# A minibinder against 6-phosphogluconate phosphatase

The target was 6-phosphogluconate phosphatase from Enterobacterales.

Target sequence: MSRIEAVFFDCDGTLVDSEVICSRAYVTMFQEFGITLDPEEVFKRFKGVKLYEIIDIVSLEHGVTLAKTEAEHVYRAEVARLFDSELEAIEGAGALLSAITAPMCVVSNGPNNKMQHSMGKLNMLHYFPDKLFSGYDIQRWKPDPALMFHAAKAMNVNVENCILVDDSVAVRNLVSTQVWKCSTSAPTRQ

Starting binder sequence: MIRPDVPYTERREGDVLIHRTPRVEIRFEKDPSDDGSAVFTVPESSGRVAYVAVFSAVTREDVEVVILIALAYSGDRAAARALRRYFA

This is the structural model for those sequences.
């Protein structure tokens, strides 16, 4: 048996190239309400910013009031449409997934239905039967280590014997916070 | 016997060990001989960067697995085969 018991994967930006699509969906959403934005500016400026905050910022800047529920509906419909027509796998993700025969799971700050849609479209779900773990499931998001502990418990593995593949610099904060402390804090015995 | 037959160089820059192949450069934030978790940066072929975190004391086996992951993620088929053998 290998020392590594499981491999944890991020989804967006690691397995599926969804961040470009989300930026384009923002542009389309605002255009439906008469606001034209530069796609490159949206991508750079709003990466990691929540939808409702983006709506507030852009609405204020353009002097327009958008009903947030209606704007959200337009945005999510466009994301779903673009997932169906244009979503691509991150180059190399398929090769890596097929090379790992150990237990695998996904740990994501995104909602479960978004993961199921994107990875379902790209035929990746069979790698992760009942192994998609979202920060929304426990209301705790990376770099909070709670999501990793939750996934490890569900996988029946020791998180100390797992590795995480992630495209976000936030992984550095995960390692530098409580994860190392918990994984090495087995008390000196009596 | 988990390493692929891949040419590489190693060098040290302070506390950072750098493992370089023609396709990827992998940086271990701590000397693998030290106790501690590590974060690795893996250049992707599309110009993106991926990170691999190990949540225990880094062993030589861990370093070799991270190298195989990085190479497989960059499209190296020999590394992908070696990775399959490691997990078999």
């Amino acid at each position: 048996m290998s020392r590594i018991e499981a491999v944890f994967f991020d989804c967006d930006g690691t397995l599926v190239d969804s961040e470009v699509i989300c930026s384009r969906a923002y542009v389309t959403m605002f255009q439906e309400f008469g606001i034209t934005l530069d796609p490159e500016e949206v991508f750079k400026r709003f990466k990691g910013v929540k939808l409702y905050e983006i709506i507030d910022i852009v609405s204020l800047e353009h002097g327009v009031t958008l009903a947030k529920t209606e704007a959200e509906h337009v945005y999510r419909a466009e994301v779903a449409r673009l997932f169906d027509s244009e979503l691509e796998a991150i180059e190399g993700a398929g090769a890596l997934l097929s090379a790992i025969t150990a237990p695998m799971c996904v740990v994501s700050n995104g909602p479960n239905n978004k993961m199921q849609h994107s990875m379902g479209k790209l035929n990746m779900l069979h790698y992760f039967p009942d192994k998609l773990f979202s920060g929304y499931d426990i209301q705790r998001w990376k770099p909070d280590p709670a999501l990793m502990f939750h996934a490890a418990k569900a996988m029946n593995v020791n998180v100390e014997n797992c590795i995480l593949v992630d495209d976000s610099v936030a992984v550095r904060n995960l390692v530098s916070t409580q994860v190392w402390k918990c994984s090495t804090s087995a008390p000196t015995r009596q | 016997m988990i390493r692929p037959d891949v040419p590489y160089t190693e060098r040290r820059e302070g506390d950072v060990l750098i493992h370089r192949t023609p396709r990827v450069e992998i940086r271990f934030e701590k000397d693998p001989s030290d106790d501690g978790s590590a974060v690795f940066t893996v250049p992707e072929s599309s110009g993106r960067v991926a990170y691999v975190a190990v949540f225990s004391a880094v062993t030589r086996e861990d370093v070799e697995v991270v190298i195989l992951i990085a190479l497989a993620y960059s499209g190296d088929r020999a590394a992908a085969r070696a990775l399959r053998r490691y997990f078999a």

All structures and binding effects described here came from calculation rather than experiment.

## E61→L + A72→Q

The candidate with E61→L + A72→Q was predicted to bind more weakly than the starting design. In the binder's first helix, E61 had hydrogen-bonded to the backbone of target R3, which a leucine side chain cannot do. Q72 rested against target L96, where alanine had only grazed the surface. The binder shifted and rearranged its strand pairing with target D166. Neither replacement was kept.

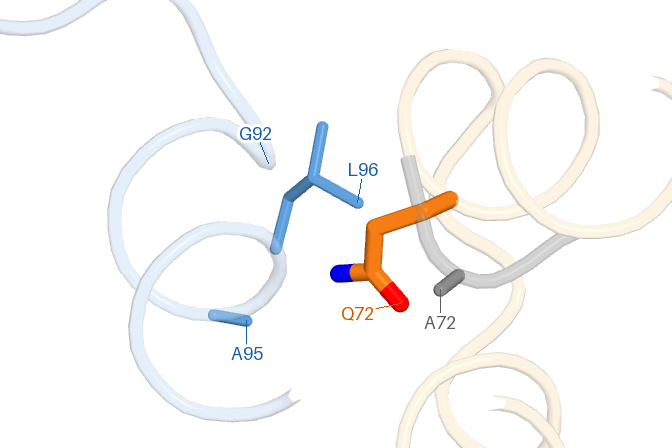
A72→Q beside target G92, A95 and L96, with the old side chain gray, the new one orange and target residues blue. Throughout, dashed lines are the polar contacts of just the one model drawn; the text follows the consensus of the predictions, so the two can differ.

## S37→Y + L83→E

With S37→Y + L83→E, the modelled interface deteriorated sharply. The complex could no longer be placed reliably, so the new contacts were unknown. Loop residue S37 had lain lightly against target V175 and W180, and L83, in the second helix, against target A99 and I100. Added bulk or a charge on a nonpolar surface might have been responsible.

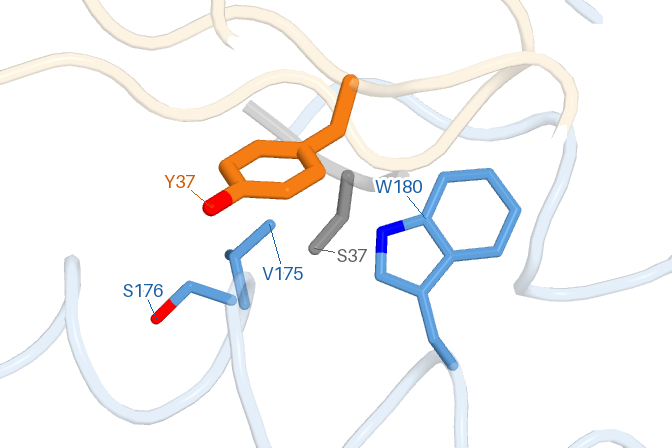
S37→Y near target V175, S176 and W180.

## E29→D

E29→D left predicted binding about the same. This residue in the binder's third strand formed a salt bridge with target R172 as either glutamate or aspartate, so the shorter acid evidently sufficed. The starting design remained the best design so far.

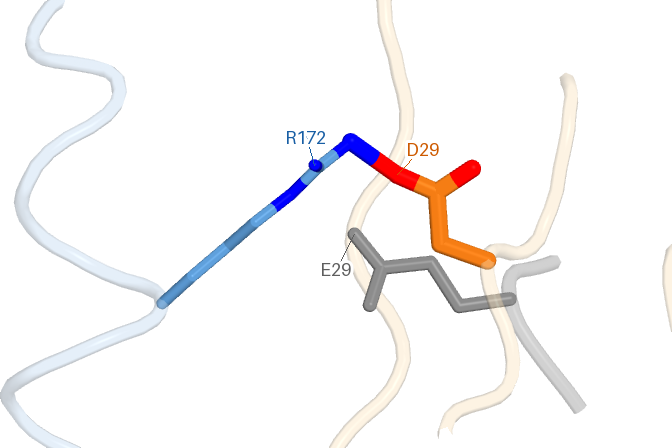
E29→D with target R172.

## A53→V

The A53→V candidate was predicted to bind more tightly. In the binder's fifth strand, A53 had made a backbone hydrogen bond with target L164. Valine preserved it and added side-chain contact with target L164 and V171, while binder F55 gained contact with target C162. A branched residue well suited to strands had probably filled space that alanine left empty. This became the best design so far.

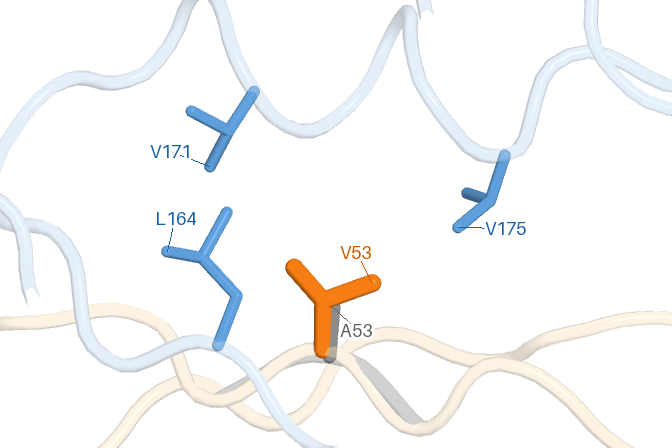
A53→V among target L164, V171 and V175.

## Y51→A + Y73→M

The modelled interface deteriorated with Y51→A + Y73→M. In the fifth strand, Y51 had paired with the backbone of target D166 and covered target D167, S168, V169 and V171; alanine hardly engaged this region. In the first helix, Y73 had hydrogen-bonded to the backbone of target T14 and lain along target I90, G92, A93 and L96; methionine retained only L96. The binder moved, and its V53 lost the bond to target L164.

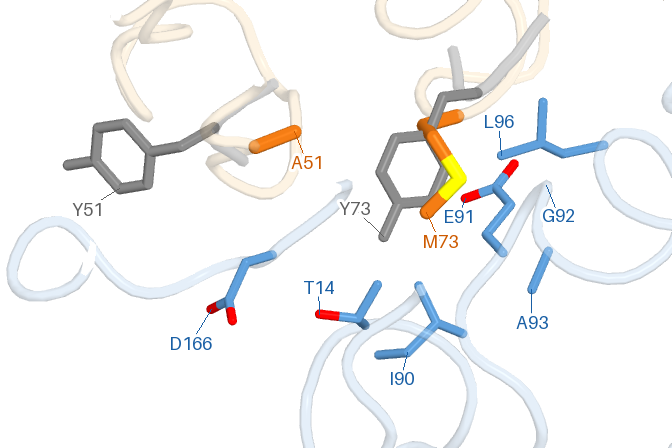
Y51→A + Y73→M with target T14, I90, G92, L96 and D166.

## K30→A + A80→D

K30→A + A80→D made no appreciable difference to predicted binding. The binder's loop lost the contact between K30 and target V175, while D80 in the second helix merely skirted target A95 and A99. Both positions seemed peripheral, and neither replacement was retained.

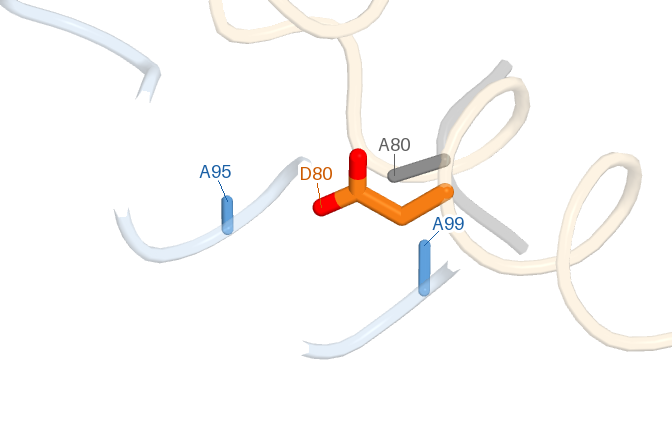
A80→D beside target A95 and A99.

## V52→K

The V52→K candidate was predicted to bind more weakly. Valine in the fifth strand had sat against target I163, whereas lysine ended up near the positive charge of target R172. The binder shifted, and its Y51 lost the backbone bond to target D166. Lost hydrophobic contact and charge repulsion probably both contributed.

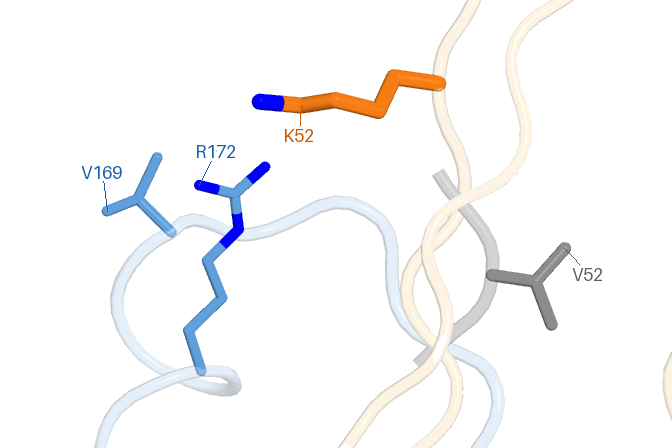
V52→K near target V169 and R172, with the old binder superimposed on the new pose.

## F55→V

F55→V also made the modelled interface deteriorate. From the loop after the fifth strand, phenylalanine had reached target M148, C162, I163, L164 and W180. Valine only brushed target V175, and binder V53 lost its side-chain contacts with target L164 and V171. Hydrophobicity alone was apparently insufficient without the ring's size and reach.

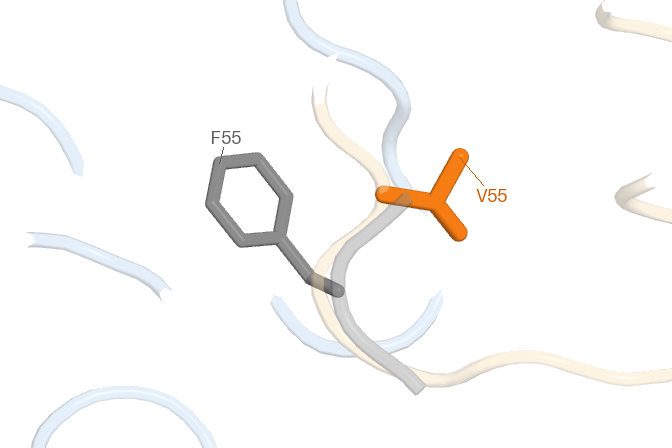
F55→V with the old binder superimposed on the new pose and no target residue near enough to show.

## L83→P

Predicted binding was essentially unchanged by L83→P. Proline maintained leucine's contact with target A99. Although proline often disturbs helices, it was tolerated this close to the binder's end. Leucine stayed in the best design so far.

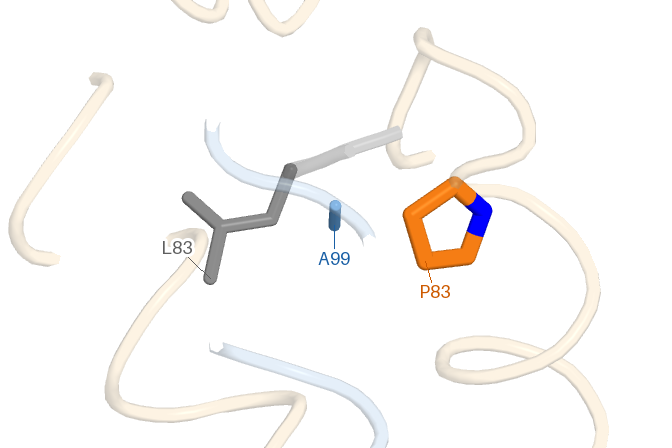
L83→P at target A99, with the old binder superimposed on the new pose.

## S56→Y + Y73→F

The candidate carrying S56→Y + Y73→F was predicted to bind more weakly. Loop residue S56 had hydrogen-bonded to target R3 and the backbone of target E160; tyrosine touched E160 but made neither bond. F73 kept the ring's contacts and extended them to target V165, but lacked the hydroxyl for bonding to target T14. Lost polar contacts were a plausible cause, though the replacements could not be judged separately.

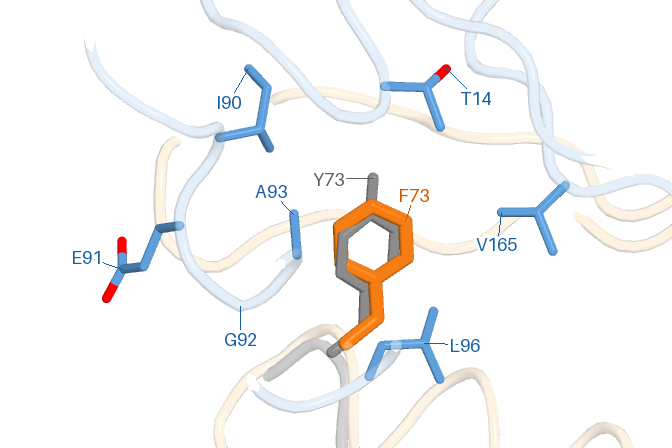
Y73→F amid target T14, I90, G92, A93, L96 and V165.

## Y73→N + A88→T

The modelled interface deteriorated greatly with Y73→N + A88→T. Short, polar asparagine lost the bond to target T14 and scarcely met the surface around target G92, A93 and L96. The binder's last residue only grazed target T101 as either alanine or threonine. The contacts therefore pointed toward position 73, without isolating it.

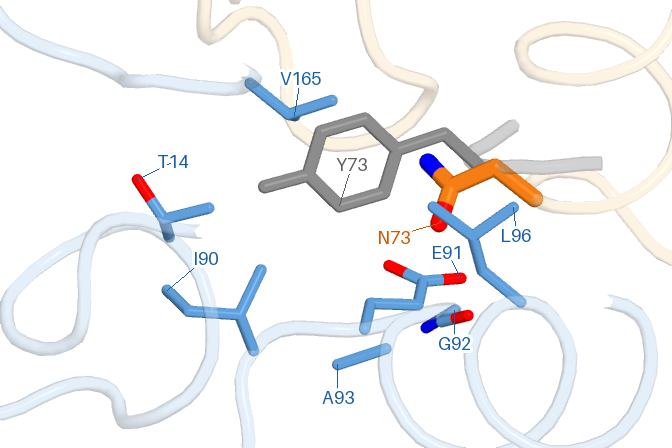
Y73→N with target T14, I90, G92, A93 and L96.

## E44→D

E44→D was about neutral for predicted binding. Glutamate in the fourth strand had been at the fringe of target G13 and I90, and aspartate made no lasting contact. There was apparently little to lose, and the replacement was not adopted.

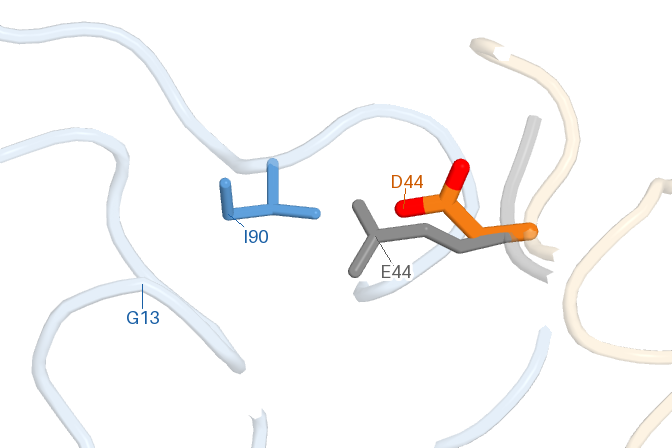
E44→D near target G13 and I90.

## A80→L

With A80→L, the modelled interface was no better or worse. Leucine reached target A95, but binder Y73 lost its hydrogen bond to target T14, and binder R84 its backbone bond to target A99. These changes may have cancelled out, and alanine was retained.

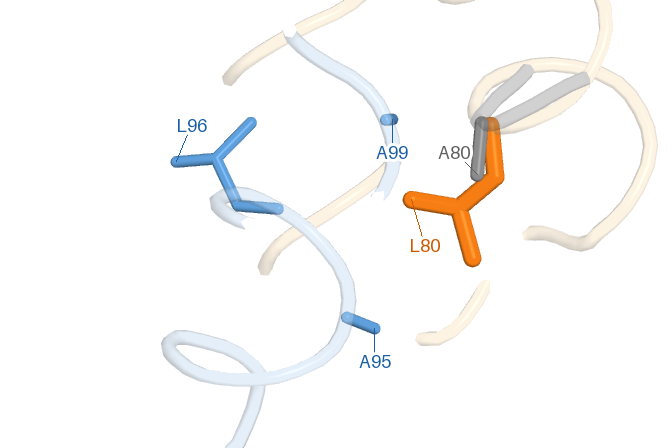
A80→L beside target A95, L96 and A99.

## Y51→W + F87→V

The Y51→W + F87→V candidate was predicted to bind much more weakly. Tryptophan preserved the backbone bond to target D166 but lost tyrosine's side-chain contacts. At the end of the second helix, F87 had nestled among target I4, I100 and A102, whereas valine only skimmed target T101. Either loss of aromatic packing could have driven the decline.

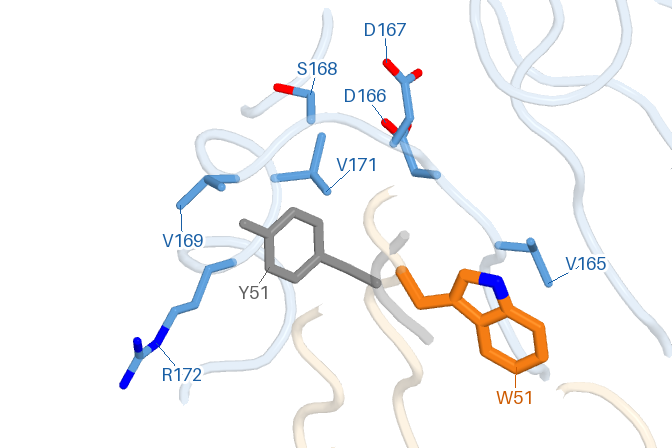
Y51→W along target V165 through V169, V171 and R172.

## V53→M + T59→S

V53→M + T59→S caused the modelled interface to deteriorate. Methionine kept the backbone bond to target L164, but its side chain left that residue and lay against target V171, R172 and V175. In the binder's loop, S59 gave up threonine's faint contact with target R3. The long, flexible methionine may have fitted less snugly than valine, although it was not tested alone.

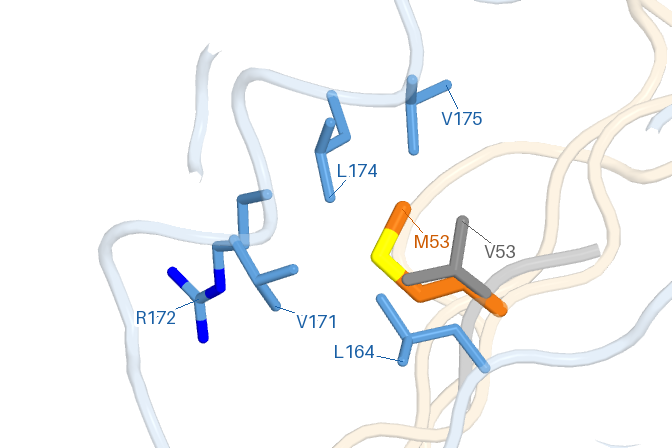
V53→M among target L164, V171, R172 and V175.

## D62→Q + Y73→M

Predicted binding held roughly steady with D62→Q + Y73→M. Glutamine in the first helix lost the salt bridge to target R3, and methionine again retained only target L96. Binder Y86 gained a hydrogen bond to the backbone of target I4, but the contacts did not fully explain the tolerance. The result suggested that Y51→A had been the more damaging partner in the earlier pairing with Y73→M. Neither replacement was carried forward.

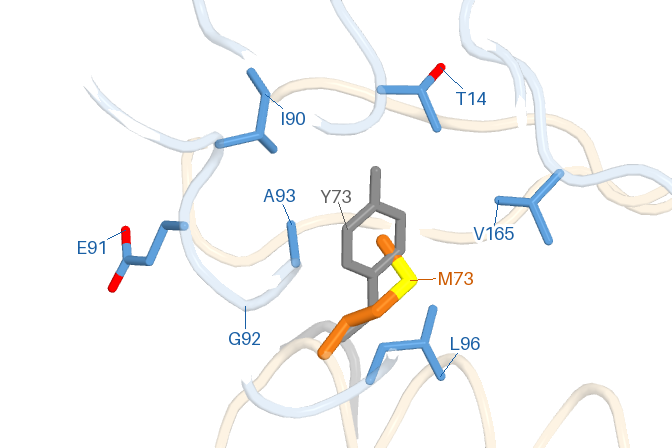
Y73→M with target T14, I90, G92, A93 and L96.

## R84→V

R84→V left the modelled interface much as it was. Both residues touched target A99 from the second helix and made a backbone hydrogen bond with it, an interaction that did not require arginine's charge. The A53→V candidate remained the best design so far.

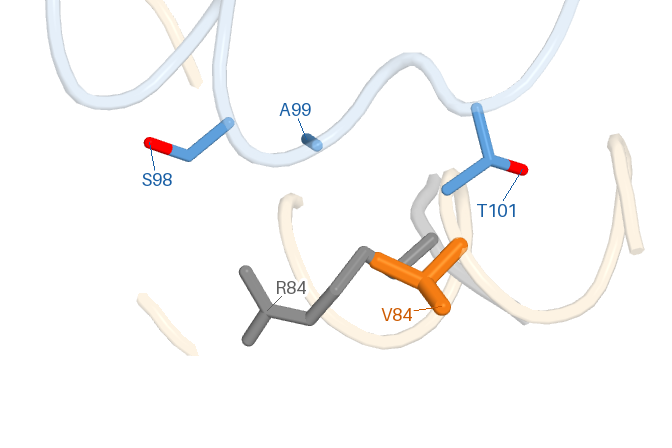
R84→V near target S98, A99 and T101.

## P32→L + E61→Y

The candidate with P32→L + E61→Y was predicted to bind more tightly, and both replacements were kept. Loop position 32 made no sustained target contact before or after. E61 had only brushed target R3 in the best design so far, whereas tyrosine hydrogen-bonded to target S2 and lay against target R3 and I4. Binder F87 also gained contact with target V7. The ring and hydroxyl of Y61 offered the likelier explanation, though an indirect effect of L32 could not be excluded.

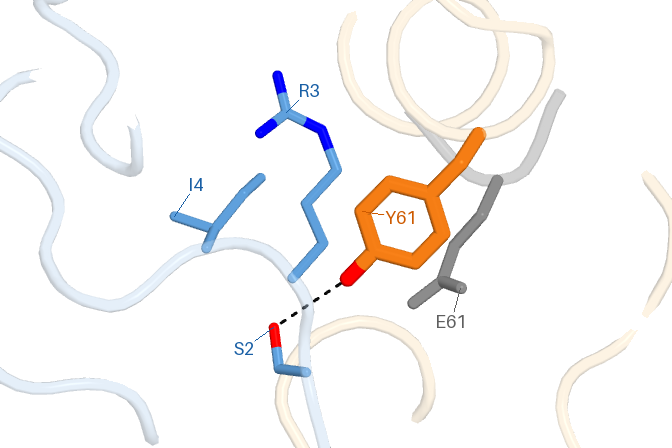
E61→Y against target S2, R3 and I4.

## What the target favored

The best design overall carried P32→L + A53→V + E61→Y. It was predicted to bind more tightly than the starting design, with a confidently modelled interface.

Final binder sequence: MIRPDVPYTERREGDVLIHRTPRVEIRFEKDLSDDGSAVFTVPESSGRVAYVVVFSAVTRYDVEVVILIALAYSGDRAAARALRRYFA

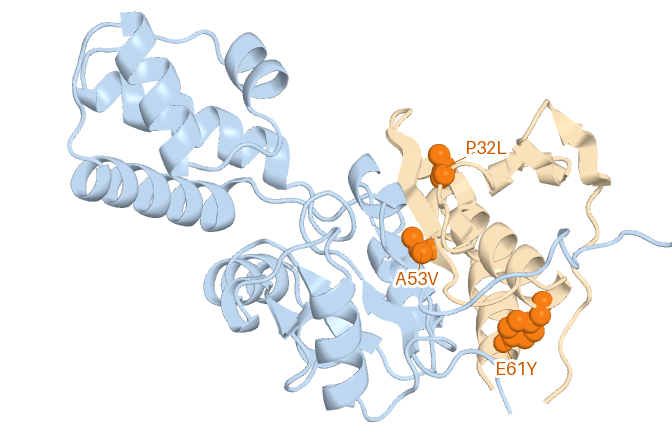
The final complex, with the target pale blue, the binder pale orange and the changed side chains as orange spheres.

The predictions favored a binder strand paired with the backbone of target L164 and D166. Along it, they preferred tyrosine at binder position 51 and valines at 52 and 53, followed by a large hydrophobic ring at 55.

Around this core, the better models placed binder Y61 against the target's N-terminal loop and binder F87 among target I4, V7, I100 and A102. Binder position 73 appeared to need a sizeable, largely nonpolar side chain against target L96, with tyrosine retained and methionine tolerated in one pairing. Either acid at binder position 29 reached target R172, and binder S56 supplied hydrogen bonding to target R3. Binder positions 44, 80 and 84 were permissive toward the replacements tried.

The predictions most clearly disfavored a positive charge at binder position 52 and a smaller side chain at 55. Less certainly, because they came in pairs, they argued against alanine or tryptophan at 51, methionine at 53, tyrosine at 56, asparagine at 73, valine at 87, and the combination of tyrosine at 37 with glutamate at 83.